# Editing a minibinder against a Knr4/Smi1-like domain

The surface covered by this binder combines an exposed helical face with neighbouring loops and strands. Hydrophobic side chains form a patch within it, bordered by aspartates and arginines. It belongs to a Knr4/Smi1-like domain-containing protein from Alphaproteobacteria, and the binder, a helical protein of 71 residues, meets it mainly through its first helix.

Target sequence: MTQRLFASIQITRAATQDELAALETAIGDLPPSYRTFAETYGTGRTNDLLLIFMPFSCPSGTFEDRGRGLTDVLDDFVAHWIADGGRLGDLDCLEPYDEESVGVAARYNELVFFATSENGESFCWLRTDDRFAFYTLDRAFLSVRYGGDDLLAMIGDMQTDKVKRLLGTGYEPLPSSFVGLR

Starting binder sequence: MKKELRRFIMMVRMVPFGGEDWAREVRENAERLVEEYGLDEEFLDYVLRIAEGDYELIDEFADYVKERYLS

The two are predicted to dock like this:
Amino acid sequence: MTQRLFASIQITRAATQDELAALETAIGDLPPSYRTFAETYGTGRTNDLLLIFMPFSCPSGTFEDRGRGLTDVLDDFVAHWIADGGRLGDLDCLEPYDEESVGVAARYNELVFFATSENGESFCWLRTDDRFAFYTLDRAFLSVRYGGDDLLAMIGDMQTDKVKRLLGTGYEPLPSSFVGLR
Amino acid sequence: MKKELRRFIMMVRMVPFGGEDWAREVRENAERLVEEYGLDEEFLDYVLRIAEGDYELIDEFADYVKERYLS
């Protein structure tokens, strides 16, 4: 078992404690593993695929812009579904891939988006009490896959055959790299 | 048709977030929908321009689809 998250690392700008504190004021408590990732690595392309949002203007995106944008897309879809007479329990998106994702659709308005992939997947967490659960959403929010309770572990899992459960059977293990963006 | 078009609007709204591979998927879906349902050439023109980076057209596209096909 490797203890190193990335074999290749280039860092350009990590988040500061003040930036993360401001983010918490804006959106609520952060997962400890997200805080660790943001303070250690910052803005970049993770595993040559993921663009994880930061609390500062950057190419990997921000919660206020890209995160809000994803929330708006999902909220608009649900609002139209309900306006057309659909029931939330029958929602034609956010279908659970696994047992741990059952119930996520009922909490669609509590999702905090924190990343996108360059293939169209999105990533979010849910807070329940003092705990966080991470999820991968298939392209166009089609289905939900459980990503565990630790962002760093999830990133590492994507570098193994577990990527097939996290992102789909068409994936091979992703590169073990972090490349900071400007 | 209407259910598929509402889902397609969501797919188009995701183009700014999904990179070039997603944009290509969205273009291919637009072509399929036009062929399957006989949609206007304007439908495909909107999507091609959005896929090329004209994201300011997304709201206009959504309104166009809603007015033409979903009202």

Nothing here is measured experimentally; all structures and binding outcomes are computed predictions. Every edit is made to the binder, and each design is built on the best design so far.

## Arginine 7 to lysine and glycine 18 to lysine

In the first helix, Arg7 hydrogen bonds to the backbone of target Asp92 and Ala140 and rests against Leu142, while Gly18 grazes target Ser117, Glu118 and Gly120. With lysine at both positions, predicted binding deteriorates sharply versus the starting design, which is retained. No reliable bound arrangement emerges, and the effects of the two edits cannot be separated.

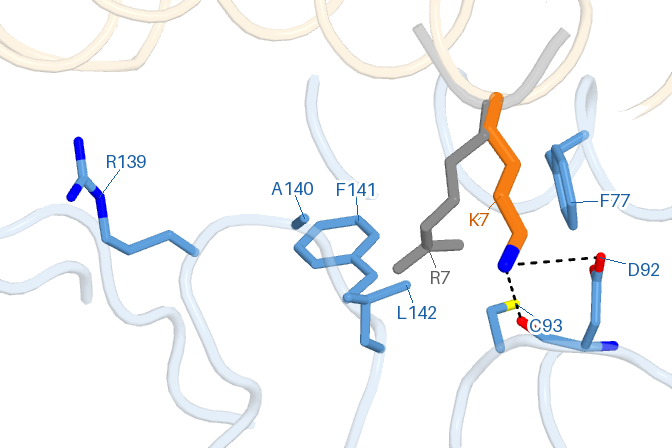
Arginine 7 to lysine, with the old side chain in gray, the new one in orange and target residues, including Asp92, Ala140 and Leu142, in blue. These views use one predicted model apiece and draw its polar contacts as dashes; the text counts only contacts that most of the models share.

## Methionine 10 to valine and tryptophan 22 to phenylalanine

Met10, in the first helix, lies against target Val73 and Phe77, and Trp22, in the second, against Arg139 and Ala140. The binder with valine and phenylalanine in their places should bind more avidly than the starting design, and both edits are carried forward.

Val10 contacts target Phe77, Ala140 and Phe141, and Phe22 meets Asn119, Gly120 and Arg139. Binder Arg7 gains a salt bridge to target Asp92, although binder Arg6 and Met14 lose some packing. The smaller hydrophobic residues may seat the helices better, but neither edit can be credited alone.

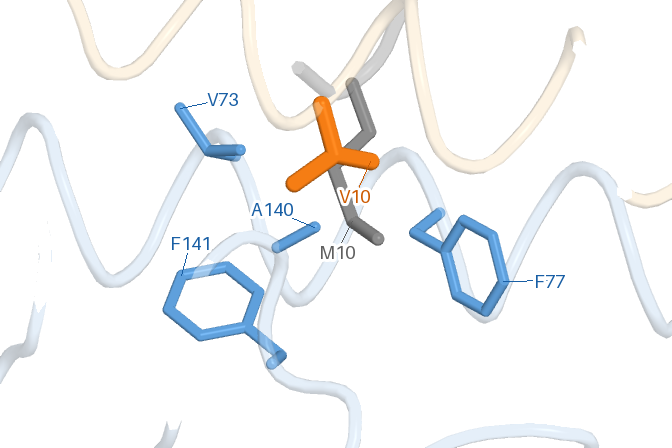
Methionine 10 to valine, with target Val73, Phe77, Ala140 and Phe141.

## Phenylalanine 22 to glutamate

The ring of Phe22 covers target Asn119, Gly120 and Arg139. With glutamate here, predicted affinity falls steeply, and the edit is dropped. The binder can no longer be placed with confidence. Although a carboxylate could in principle pair with Arg139, this site seems to prefer a flat ring against the arginine.

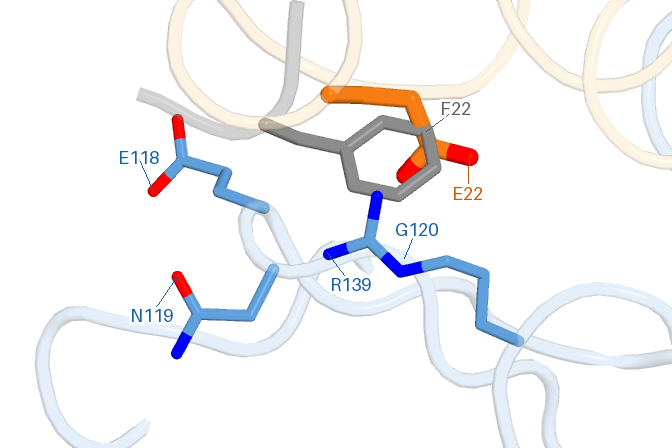
Phenylalanine 22 to glutamate, with target Asn119, Gly120 and Arg139.

## Arginine 13 to lysine and proline 16 to histidine

Along the first helix, Arg13 touches target Val73 and forms a salt bridge with Asp76, while Pro16 only brushes target Arg66. With lysine and histidine substituted, computed binding deteriorates versus the best design so far, and neither is kept. Both new residues reproduce the old contacts, which therefore do not explain the loss.

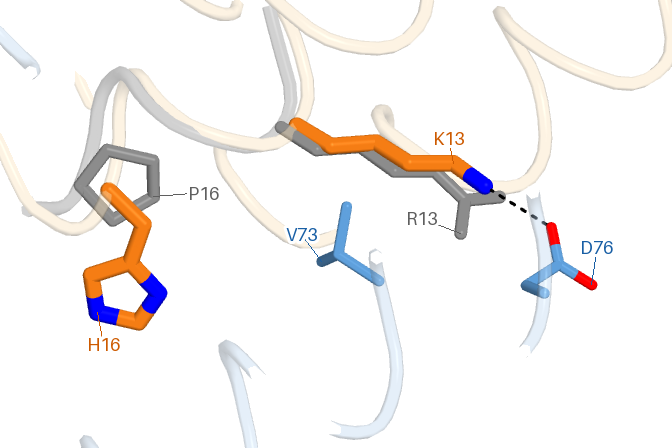
Arginine 13 to lysine and proline 16 to histidine, with target Val73 and Asp76.

## Proline 16 to tyrosine and glycine 18 to proline

Near the end of the first helix, Pro16 makes marginal contact with target Arg66, as does Gly18 with Ser117 and Glu118. The binder with tyrosine and proline here is expected to bind far less avidly than the best design so far, which stands. Its placement is uncertain. Proline restricts the backbone where glycine allowed freedom and may distort the helix end, though the tyrosine could also contribute.

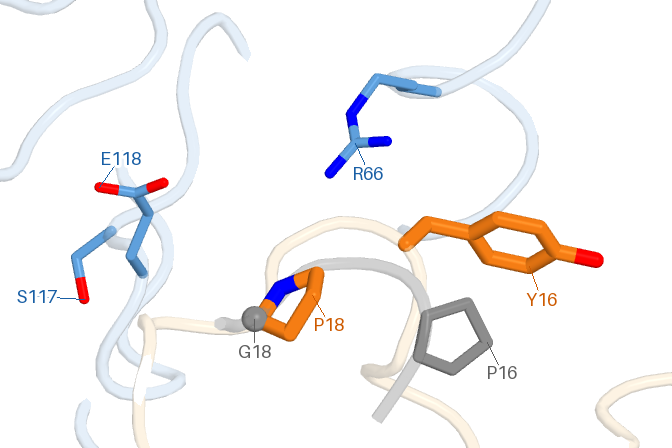
Proline 16 to tyrosine and glycine 18 to proline, superimposed on the earlier design's pose, with target Arg66, Ser117 and Glu118.

## Phenylalanine 22 to glutamine and glutamate 25 to aspartate

Both second-helix residues engage target Arg139, Phe22 by packing and Glu25 through a salt bridge. With glutamine and aspartate, modelled affinity falls greatly, and the pair is discarded. No dependable complex is obtained. Loss of the ring is a plausible cause, as with glutamate at position 22, and the shorter aspartate may also reach the arginine less easily.

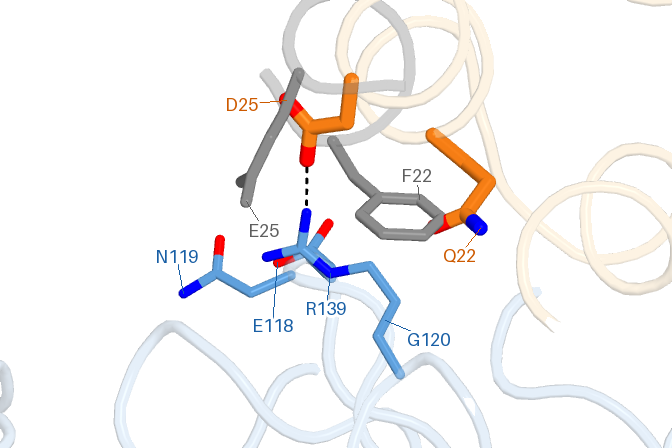
Phenylalanine 22 to glutamine and glutamate 25 to aspartate, with target Asn119, Gly120 and Arg139.

## Methionine 14 to tyrosine

Met14 extends from the first helix onto target Leu70 and Phe141. With tyrosine, predicted binding improves over the best design so far, and the edit is carried forward.

Tyr14 keeps both contacts, adds target Gly120, Arg139 and Ala140, and hydrogen bonds to Ser122 and the Gly120 backbone. Elsewhere, binder Val10 loses target Phe141, and the backbones of binder Phe17 and Gly19 lose hydrogen bonds to target Arg66 and Glu118, respectively. A ring that fills hydrophobic space while presenting a hydroxyl to its polar edge apparently outweighs these losses.

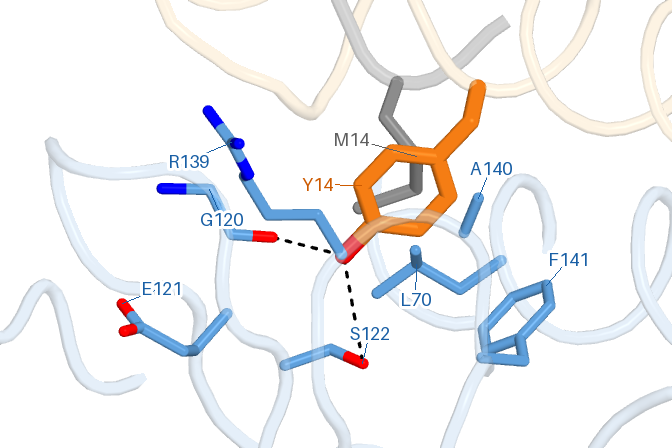
Methionine 14 to tyrosine, with target Leu70, Gly120, Ser122, Arg139, Ala140 and Phe141.

## Phenylalanine 17 to leucine

Phe17, late in the first helix, lies across Arg66, Gly69 and Leu70 of a target helix. The binder with leucine is predicted to bind much less avidly than the best design so far, so phenylalanine stays.

Leu17 touches target Leu70 and Val73 instead. Binder Arg13 loses its salt bridge to target Asp76, and Tyr14 its bond to target Ser122. Because Gly69 has no side chain, it probably leaves a shallow hollow that a flat ring covers better than a branched chain.

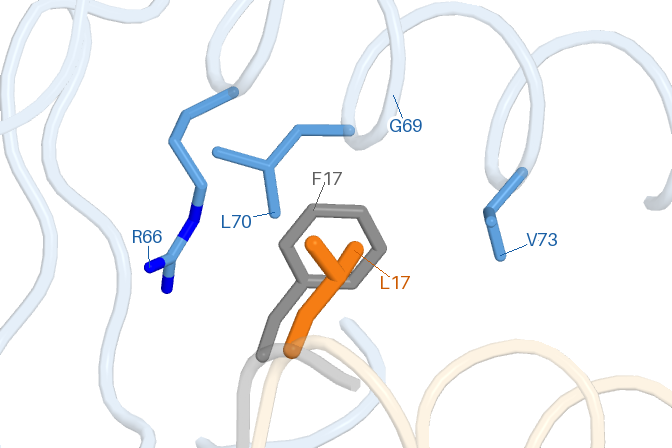
Phenylalanine 17 to leucine, with target Arg66, Gly69, Leu70 and Val73.

## Phenylalanine 17 to aspartate

This design replaces the same ring, over target Arg66, Gly69 and Leu70, with a short acidic side chain. With aspartate, computed affinity falls sharply, and the edit is set aside. No convincing binding mode is found. Any attraction to Arg66 presumably fails to repay the lost packing and the cost of placing charge beside Leu70.

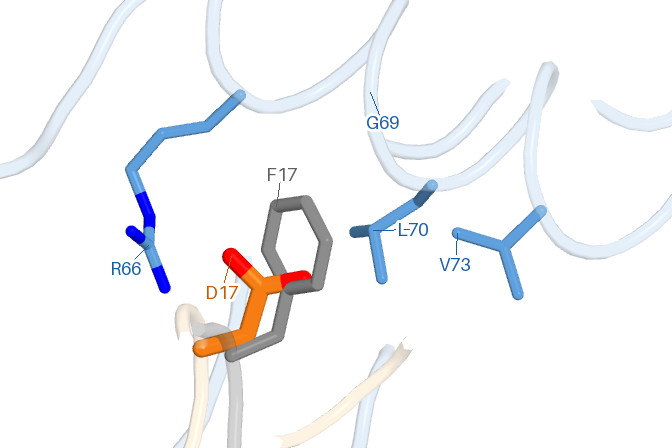
Phenylalanine 17 to aspartate, superimposed on the earlier design's pose, with target Arg66, Gly69 and Leu70.

## Valine 10 to phenylalanine and methionine 11 to phenylalanine

In the middle of the first helix, Val10 now rests on target Phe77, and Met11 scarcely reaches Ala140. With phenylalanine at both positions, predicted binding holds about steady versus the best design so far, which is retained.

Phe10 contacts target Val73, Phe77, Ala140 and Phe141, and binder Phe11 and Phe22 both meet Ala140. The backbone of binder Pro16 gains a hydrogen bond to target Arg66, while Tyr14 loses its bond to target Ser122. Broader contact thus need not mean stronger predicted binding.

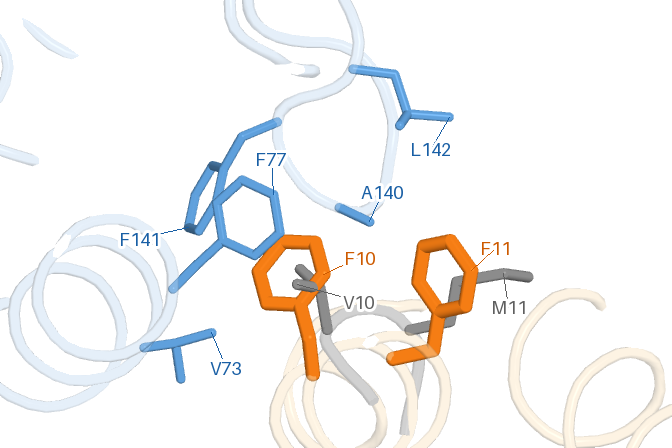
Valine 10 and methionine 11 to phenylalanine, with target Val73, Phe77, Ala140 and Phe141.

## Glycine 18 to asparagine

Gly18 sits just within reach of target Asn119, Gly120 and Arg139. The binder with asparagine is expected to bind far less avidly than the best design so far, and glycine is kept. The complex is left poorly defined. This single edit suggests that glycine matters despite its faint contacts, either by leaving room or by permitting a particular backbone conformation.

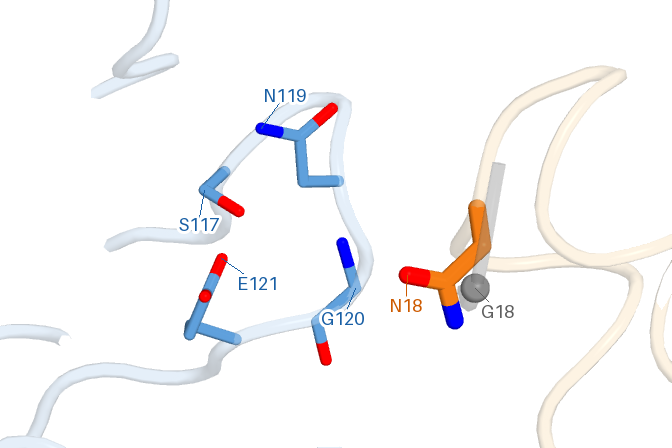
Glycine 18 to asparagine, with target Ser117, Asn119, Gly120 and Glu121.

## Arginine 7 to valine

Arg7 lies against target Ala140 and hydrogen bonds to its backbone. With valine, predicted affinity falls a long way, and the edit is rejected. Val7 reaches only target Leu142, and binder Tyr14 loses its bond to target Ser122. Arginine's length and guanidinium group probably anchor this loop, a reading compatible with the earlier design containing Lys7.

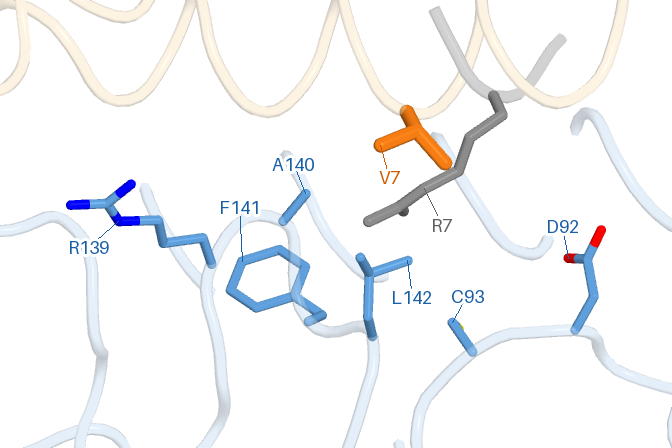
Arginine 7 to valine, with target Asp92, Ala140 and Leu142.

## Lysine 66 to glutamate

Binder Lys66, in the fourth helix, leans on target His80. With its charge reversed, modelled binding improves over the best design so far, and glutamate is carried forward. Glu66 hardly contacts His80, against which binder Arg6 now packs. The edit may make room for Arg6 or improve the local charge balance, but the contacts do not settle the cause.

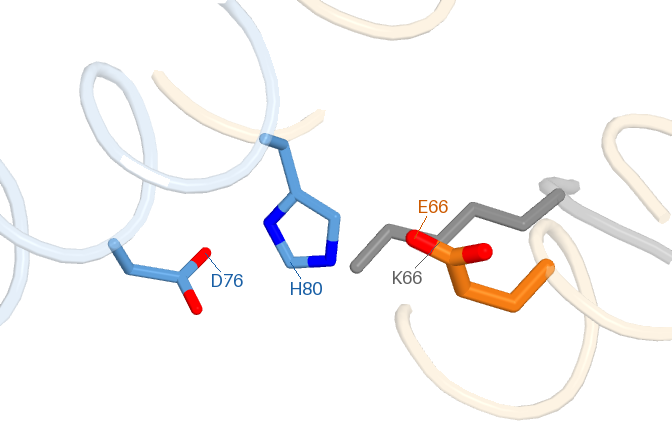
Lysine 66 to glutamate, with target Asp76 and His80.

## Tyrosine 14 to arginine and phenylalanine 17 to arginine

Tyr14 contacts target Leu70, Arg139, Ala140 and Phe141 and bonds to the Gly120 backbone, while Phe17 covers target Arg66, Gly69 and Leu70. The binder with two arginines is predicted to bind much less avidly than the best design so far, and both rings stay. No trustworthy placement results. Together the edits remove aromatic packing and put positive charges near target arginines, and either effect could be responsible.

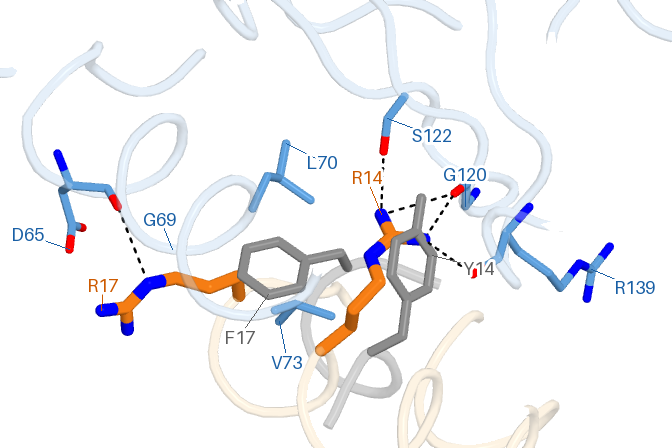
Tyrosine 14 and phenylalanine 17 to arginine, with target Gly69, Leu70, Gly120 and Arg139.

## Phenylalanine 17 to asparagine and glutamate 20 to aspartate

Phe17 spans target Arg66, Gly69 and Leu70, and Glu20, in the following binder loop, skims target Glu118. With asparagine and aspartate, computed affinity falls, and neither is adopted.

Asn17 hydrogen bonds to target Arg66 and still touches Leu70, while Asp20 makes no persistent contact. That bond may partly offset the missing ring, since the loss is milder than with leucine or aspartate at position 17, although the second edit complicates the comparison.

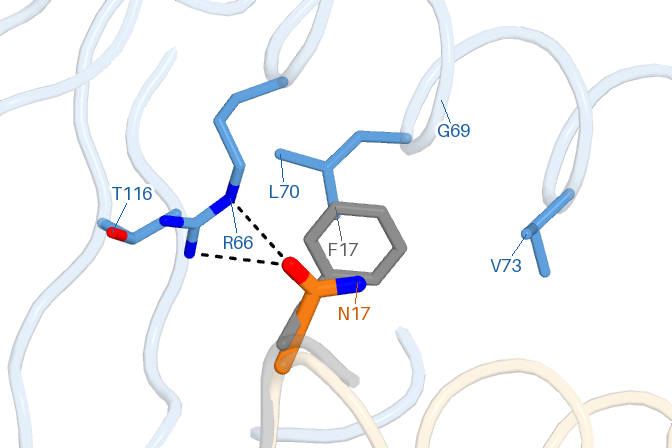
Phenylalanine 17 to asparagine, with target Arg66, Gly69 and Leu70.

## Glycine 18 to aspartate

Gly18 lightly contacts target Asn119, Gly120 and Arg139. With aspartate, predicted binding deteriorates severely versus the best design so far, and glycine remains. The binder shifts on the target, Asp18 finds no stable partner, and binder Arg13 loses its salt bridge to target Asp76. Designs with lysine, proline and asparagine here also fare badly, which points to space or backbone geometry more than to charge.

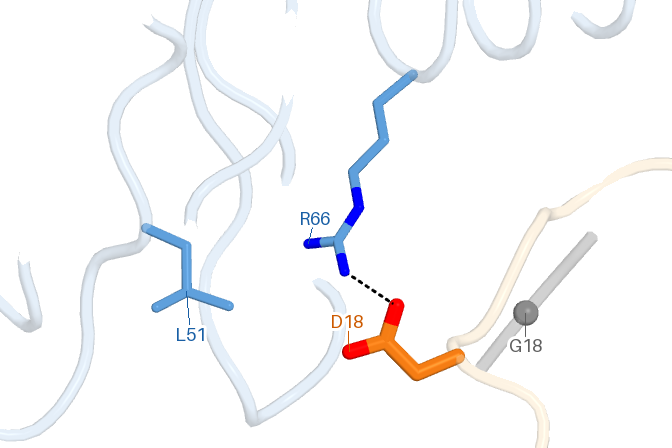
Glycine 18 to aspartate, with the earlier binder superimposed on the new pose, near target Leu51 and Arg66.

## The resulting binder

The best design overall carries methionine 10 to valine, methionine 14 to tyrosine, tryptophan 22 to phenylalanine and lysine 66 to glutamate. Its predicted binding is far better than that of the starting design, and its interface is modelled with confidence.

Final binder sequence: MKKELRRFIVMVRYVPFGGEDFAREVRENAERLVEEYGLDEEFLDYVLRIAEGDYELIDEFADYVEERYLS

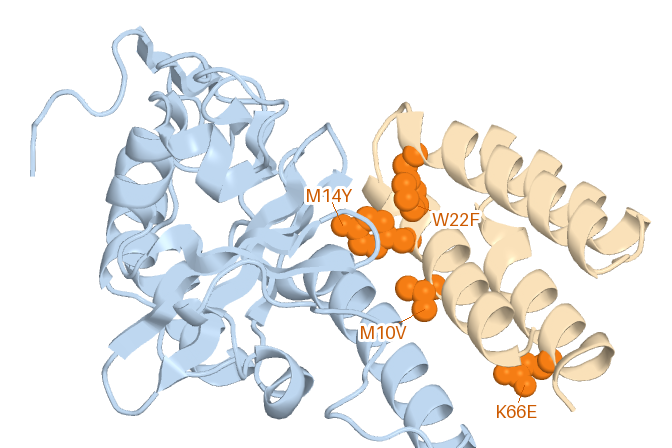
The whole final complex, with the target in pale blue, the binder in pale orange and side chains that differ from the start as orange spheres.

## What this target wants from a binder

The predictions favor an aromatic centre: binder Tyr14 against target Leu70 and Phe141, with a hydrogen bond to the Gly120 backbone, Phe17 across target Arg66, Gly69 and Leu70, and Phe22 against target Arg139. At position 10, a small hydrophobic valine suffices against target Phe77 and Ala140. Enlarging positions 10 and 11 together brings no predicted gain.

Around this centre, the favored design uses charged side chains. Binder Arg7 bonds to the backbone of target Ala140, and salt bridges join binder Lys2 and Arg6 to target Asp84, Arg13 to target Asp76, and Glu25 to target Arg139, although no single edit isolates these bridges. Glutamate is preferred to lysine at binder position 66.

The predictions argue against replacing the central rings with charged or small polar residues, exchanging Phe17 for leucine, shortening Arg7, or adding a side chain at Gly18, where every design with a replacement is expected to bind far more weakly.